A tyrosine on an exposed strand marks the middle of the site on this target, a GNAT family N-acetyltransferase. The strand offers backbone hydrogen bonds, and helices flank it.

Target sequence: MDSFDCGQENLNRYLQRYALMSQRSGAAQTYVGVADEEVIGYYSLVVSNVTYGDASARLKKGLSRNPVPVMLLARLATNLDWQEKGVGAGLLRDVMQRTVQVVDIAGVRAFIVHAKDDKAEAFYEHVDFIPSPTDPYHLYLLITDIRKTMQN

Starting minibinder, 82 residues: MSILEKILKKYEELKKSSKFSVLPFLGKNVSSVLPRKENGDLYLLVITKDGRTFFYKVFSVETEKELEKLVKIYEKYVKLYQ

All structures and binding outcomes here are computed predictions, not measurements.

At the start, binder residues 21 to 25 pair with target Thr30, Val32 and Val34, while the binder's two helices touch the surrounding surface. Mutations are always in the binder, and each design is built on and compared with the baseline, the best design so far.

The first design has phenylalanine in place of Lys10, arginine in place of both Phe20 and Ser21, and isoleucine in place of Phe25. It would seem that these leave predicted affinity far lower. No reliable complex emerges. The original phenylalanines bracket the binder's first strand, Phe20 against target Ile40 and Leu91 and Phe25 against target Leu15, Ala19 and Val32, so two nonpolar anchors may be lost together.

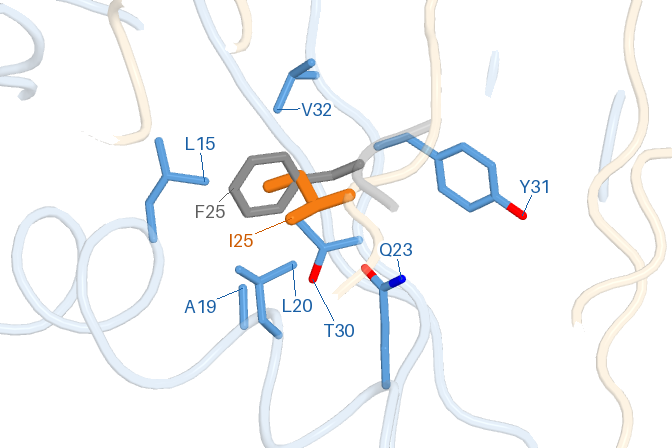
Isoleucine (orange) in place of Phe25 (gray), with target residues including Leu15, Ala19 and Val32 in blue. Only one of the repeated predictions is pictured each time, with dashes for its possible hydrogen bonds; the description keeps to bonds found in a majority of the models.

Probably, tryptophan in place of both Leu14 and Phe25, tyrosine in place of Phe59 and leucine in place of Ile73 leave the modelled binder binding less tightly. Trp14 gains a hydrogen bond to target Lys85, but Trp25 loses target Ala19 and Gln23, and Tyr59 loses a backbone bond to target Arg93. The double ring may be too bulky at position 25.

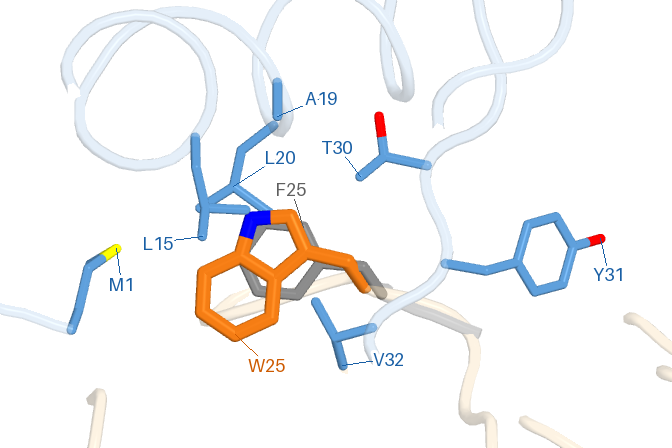
Tryptophan in place of Phe25, beside target Met1, Leu15 and Val32.

The form with glutamate in place of Ile3, leucine in place of Phe20, tyrosine in place of Phe25 and threonine in place of Lys76 is predicted to grip less tightly. Tyr25 keeps the old ring's contacts, but Leu20 no longer reaches target Leu91, and Glu3 gives up target Leu141. Salt bridges to target Glu37 and Asp128 also vanish. Any of these losses could contribute.

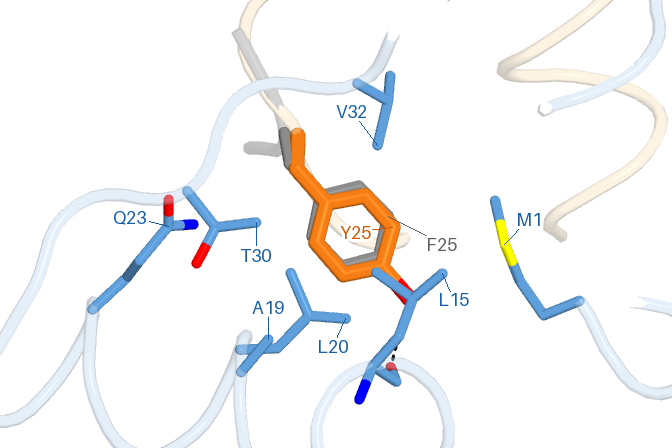
Tyrosine in place of Phe25, beside target Leu15, Ala19 and Gln23.

It would seem that tyrosine in place of Leu4, histidine in place of Ser21, asparagine in place of Val22 and isoleucine in place of Leu23 leave computed affinity lower. Strand pairing survives and Tyr4 gains a hydrogen bond to target Gln97, though the first helix loses some packing on target His126 and Asp128. Asparagine's poor fit to strands is another possible cost.

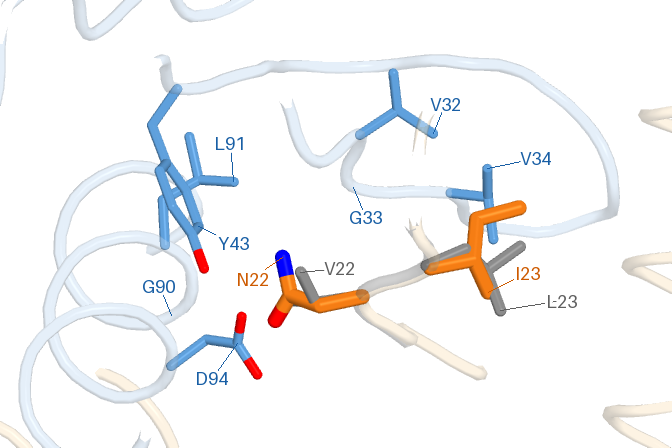
Asparagine in place of Val22 and isoleucine in place of Leu23, near target Val32, Val34 and Asp94.

Probably, aspartate in place of Phe20, glutamine in place of both Leu23 and Tyr77, and valine in place of Phe25 leave predicted binding far weaker. The binder cannot be placed with confidence. Polar groups would face nonpolar target Ile40 and Val34, where shedding their water is likely costly.

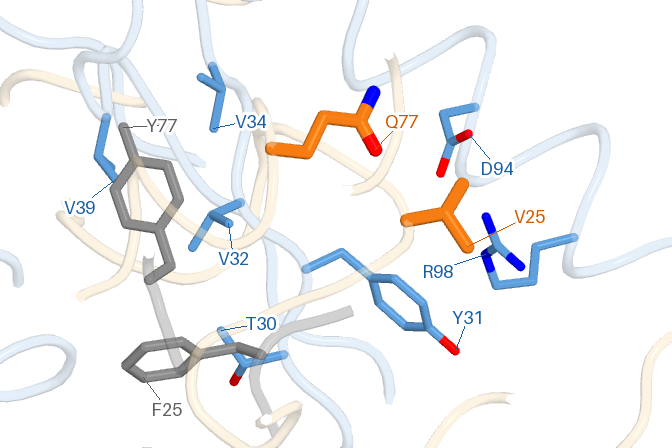
Valine in place of Phe25 and glutamine in place of Tyr77, laid onto the baseline pose near target Thr30, Val32 and Val34.

The form with phenylalanine in place of Ser21 is expected to grip about as tightly. This strand position bonds to target Val34 through its backbone, which either residue can do, and the ring finds no partner.

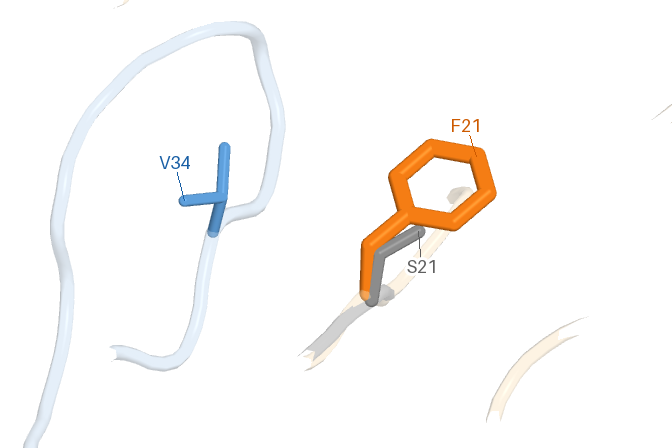
Phenylalanine in place of Ser21, beside target Val34.

It would seem that leucine in place of Tyr77 leaves predicted affinity higher. From the second helix, tyrosine hydrogen-bonds to the backbone of target Glu37, Glu38 and Val39, whereas leucine only grazes that area. Binder Leu8 newly meets target Arg93, so a smaller side chain may let the binder settle differently, but the contacts do not clearly explain the gain. This becomes the baseline.

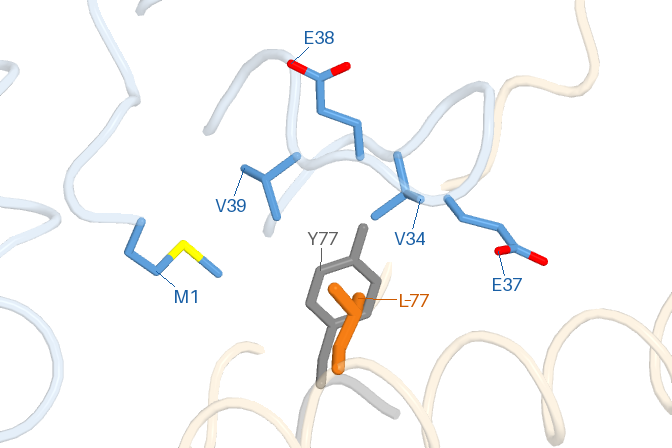
Leucine in place of Tyr77, near target Val34, Glu37 and Val39.

Probably, serine in place of Phe20, tyrosine in place of Ser21, phenylalanine in place of Leu23 and isoleucine in place of Phe25 leave the modelled binder binding far less tightly. Again both original rings are gone and no dependable arrangement appears. Serine is presumably too small and polar to cover target Ile40, Val87 and Leu91.

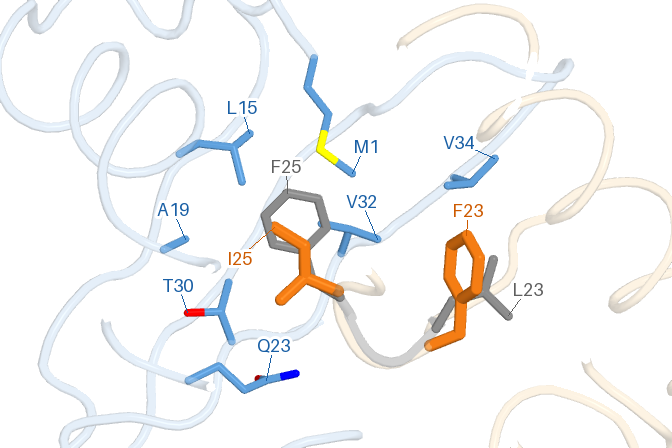
Isoleucine in place of Phe25 and phenylalanine in place of Leu23, near target Leu15, Val32 and Val34.

The form with tyrosine in place of Ser21 alone is predicted to grip about as tightly. As with phenylalanine, the backbone bond to target Val34 persists and the side chain adds no contact. The baseline stays.

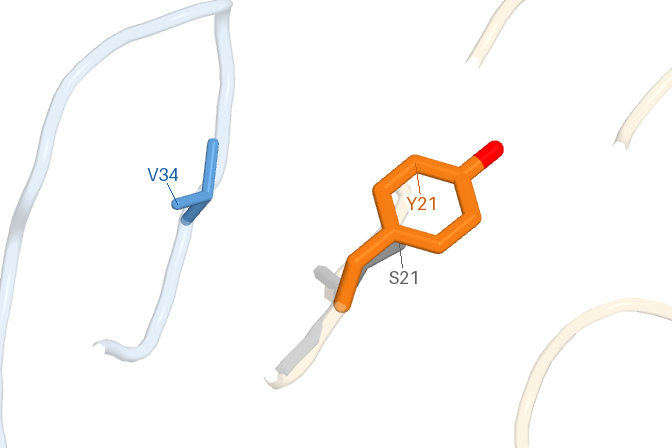
Tyrosine in place of Ser21, beside target Val34.

It would seem that glycine in place of both Lys19 and Phe54, tyrosine in place of Ser21 and lysine in place of Leu80 leave computed affinity higher. Binder Ser18 gains a backbone bond to target Asp36, perhaps because Gly19 frees the loop. Lys80 brushes target Glu37 and Glu38, a suitable match of charge, while position 54 has no lasting contact. No single mutation can be credited, and all four join the baseline.

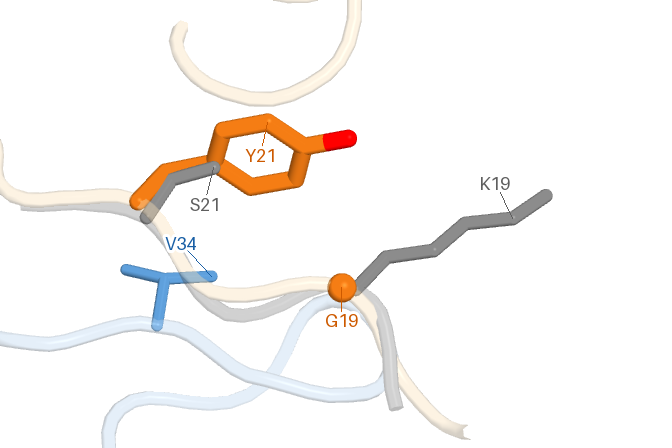
Tyrosine in place of Ser21 and glycine in place of Lys19, near target Val34.

Probably, leucine in place of both Val22 and Phe25, tyrosine in place of Phe59 and arginine in place of Lys80 leave predicted binding weaker. Leu22 and Arg80 gain contacts, but Leu25 loses target Leu15 and Gln23, and the backbone bond to target Asp36 disappears. Leucine may fill the space at position 25 less fully than a ring.

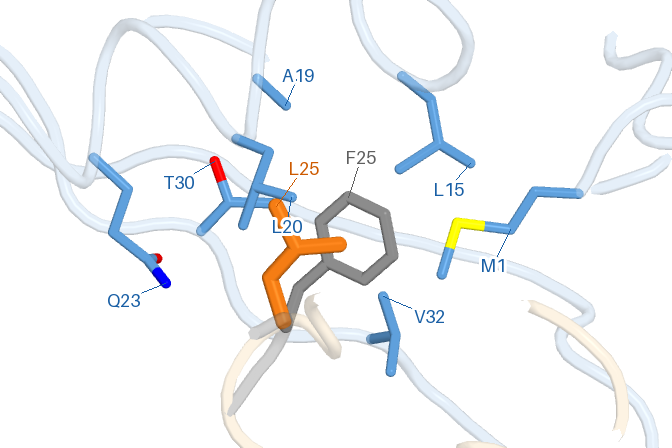
Leucine in place of Phe25, beside target Leu15, Ala19 and Val32.

The form with arginine in place of both Lys10 and Val22 and asparagine in place of both Tyr11 and Lys80 is expected to grip far less tightly. Its placement is uncertain. Asparagine may fail to cover target Gly90 and Arg93 as Tyr11 does, and Arg22 may be too long for valine's space, despite the opposite charge of target Asp94.

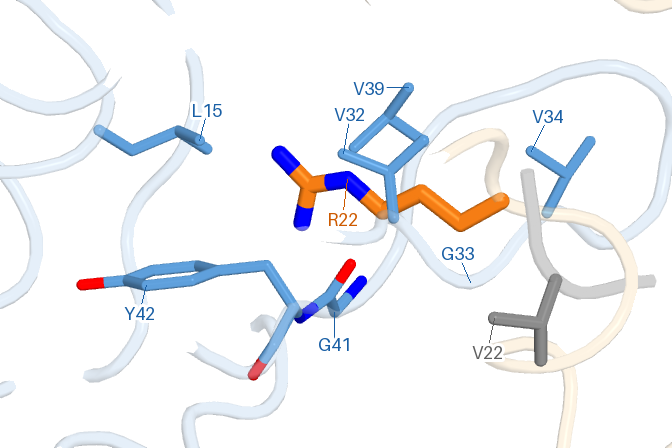
Arginine in place of Val22, laid onto the baseline pose near target Val32, Gly33 and Val34.

It would seem that phenylalanine in place of both Tyr11 and Tyr21, serine in place of Phe20 and arginine in place of Lys57 leave modelled affinity far lower. Positions 11, 21 and 57 keep their contacts, whereas Ser20 loses target Gly33, Ile40, Gly90 and Leu91. That is the likeliest cause, since the target's glycines leave a hollow that a ring can fill.

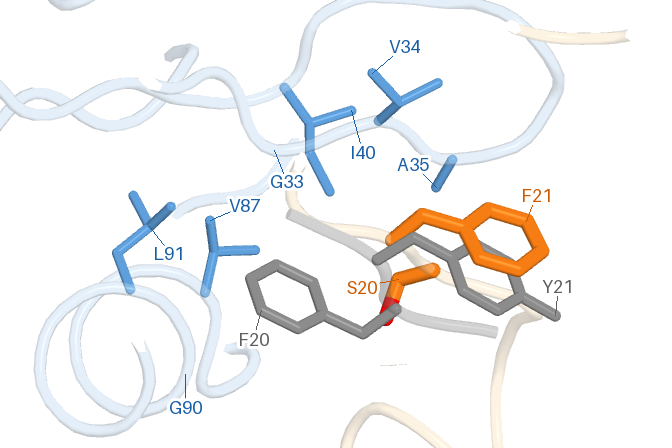
Serine in place of Phe20 and phenylalanine in place of Tyr21, near target Gly33, Ile40, Gly90 and Leu91.

Probably, tyrosine in place of Leu26, glutamate in place of both Ser32 and Asp41, and glutamine in place of Val58 leave predicted binding tighter. Loop residue Tyr26 skims target Leu20, Gln23 and now Gln29, and binder Leu23 regains packing on target Val34. The other three positions make no lasting contact, so the gain is largely unexplained. All four mutations enter the baseline.

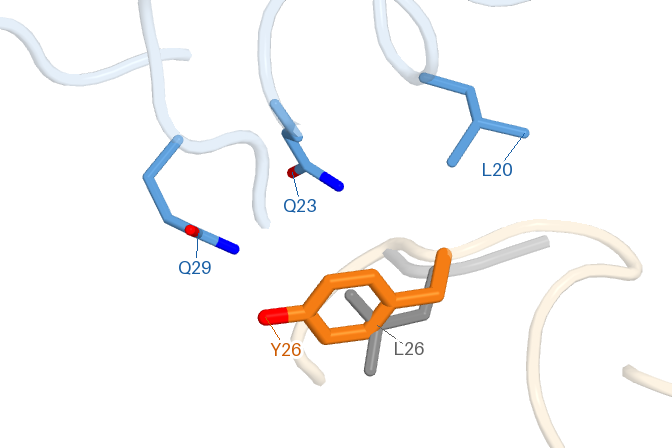
Tyrosine in place of Leu26, near target Leu20, Gln23 and Gln29.

The form with arginine in place of Ser18, glutamate in place of Phe25, histidine in place of Lys76 and aspartate in place of Leu77 is predicted to grip far less tightly. Arg18 trades hydrogen bonds for a salt bridge with target Asp36, and Glu25 loses nonpolar target Leu15 and Ala19. Target Glu37 loses its salt bridge and meets binder Asp77, which plausibly repels it.

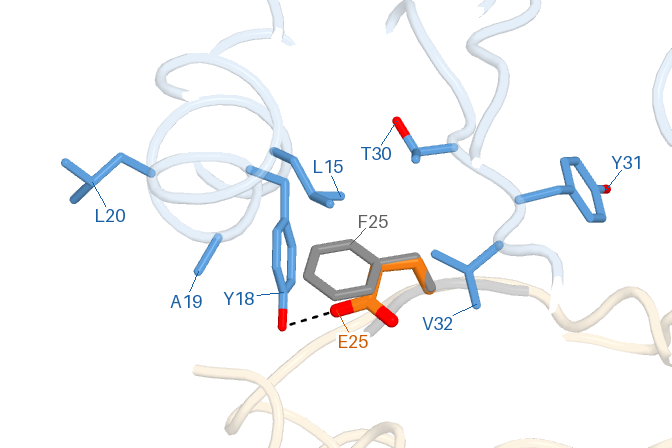
Glutamate in place of Phe25, near target Leu15, Ala19 and Val32.

It would seem that methionine in place of Leu23, threonine in place of Pro24, tyrosine in place of Lys76 and valine in place of Leu77 leave computed affinity far lower. Each position keeps its target neighbors, so the contacts explain little of so large a drop. Losing the salt bridge to target Glu37, or proline's rigidity against target Tyr31, may matter.

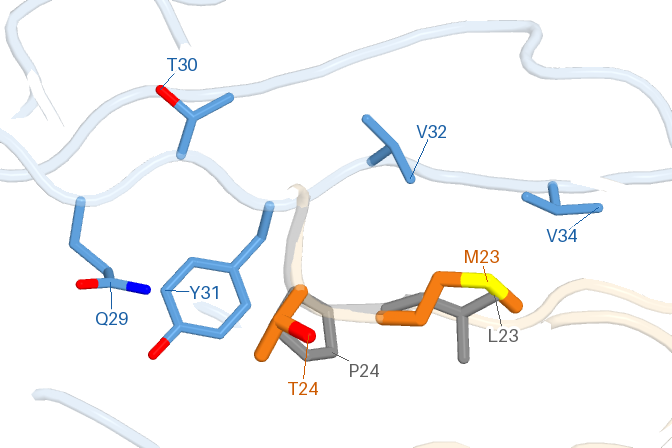
Methionine in place of Leu23 and threonine in place of Pro24, beside target Tyr31, Val32 and Val34.

Probably, aspartate in place of Leu14, tyrosine in place of Leu23, alanine in place of Asp50 and tryptophan in place of Tyr56 leave modelled binding far weaker. No trustworthy complex results. Asp14 would bring charge to where leucine rests on target Trp82 and Val87, and Ala50 cannot keep the salt bridge to target Arg24. Either could be costly.

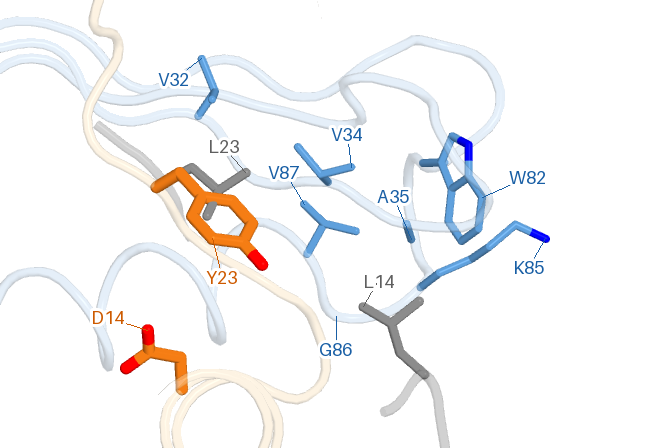
Tyrosine in place of Leu23 and aspartate in place of Leu14, near target Val34, Trp82 and Val87.

The best design overall carries Gly19, Tyr21, Tyr26, Glu32, Glu41, Gly54, Gln58, Leu77 and Lys80. Its interface is modelled with confidence, and it is predicted to bind far better than the start.

Final sequence: MSILEKILKKYEELKKSSGFYVLPFYGKNVSEVLPRKENGELYLLVITKDGRTGFYKQFSVETEKELEKLVKIYEKLVKKYQ

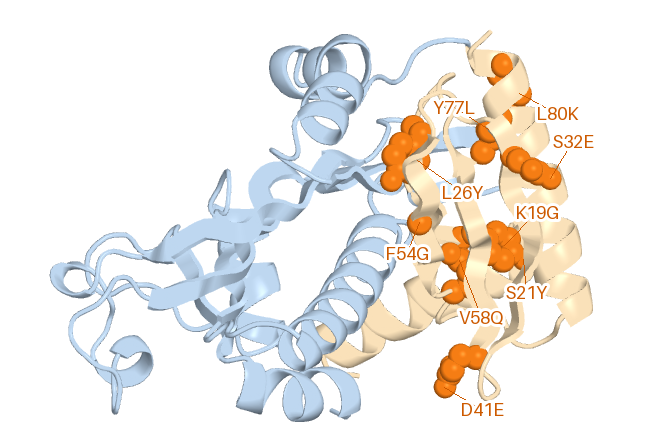
The final complex, with the target pale blue, the binder pale orange and the mutated side chains as orange spheres.

The predictions favor a binder strand paired with target Thr30 to Val34, with a phenylalanine at each end: Phe20 over target Gly33, Ile40, Gly90 and Leu91, and Phe25 against target Leu15, Ala19 and Val32. Every design replacing either fares worse, though always alongside other mutations. Between them, binder position 21 accepts serine or an aromatic ring, while Val22, Leu23 and Pro24 appear worth keeping.

Around this core, they favor binder Leu14 on target Trp82 and Val87, a ring at binder position 11, and salt bridges from binder Lys76 and Asp50 to target Glu37 and Arg24. Leucine in place of Tyr77 is the only predicted gain traced to a single mutation. They disfavor small or charged replacements for the two phenylalanines, polar groups on the nonpolar patches, and an acid beside target Glu37.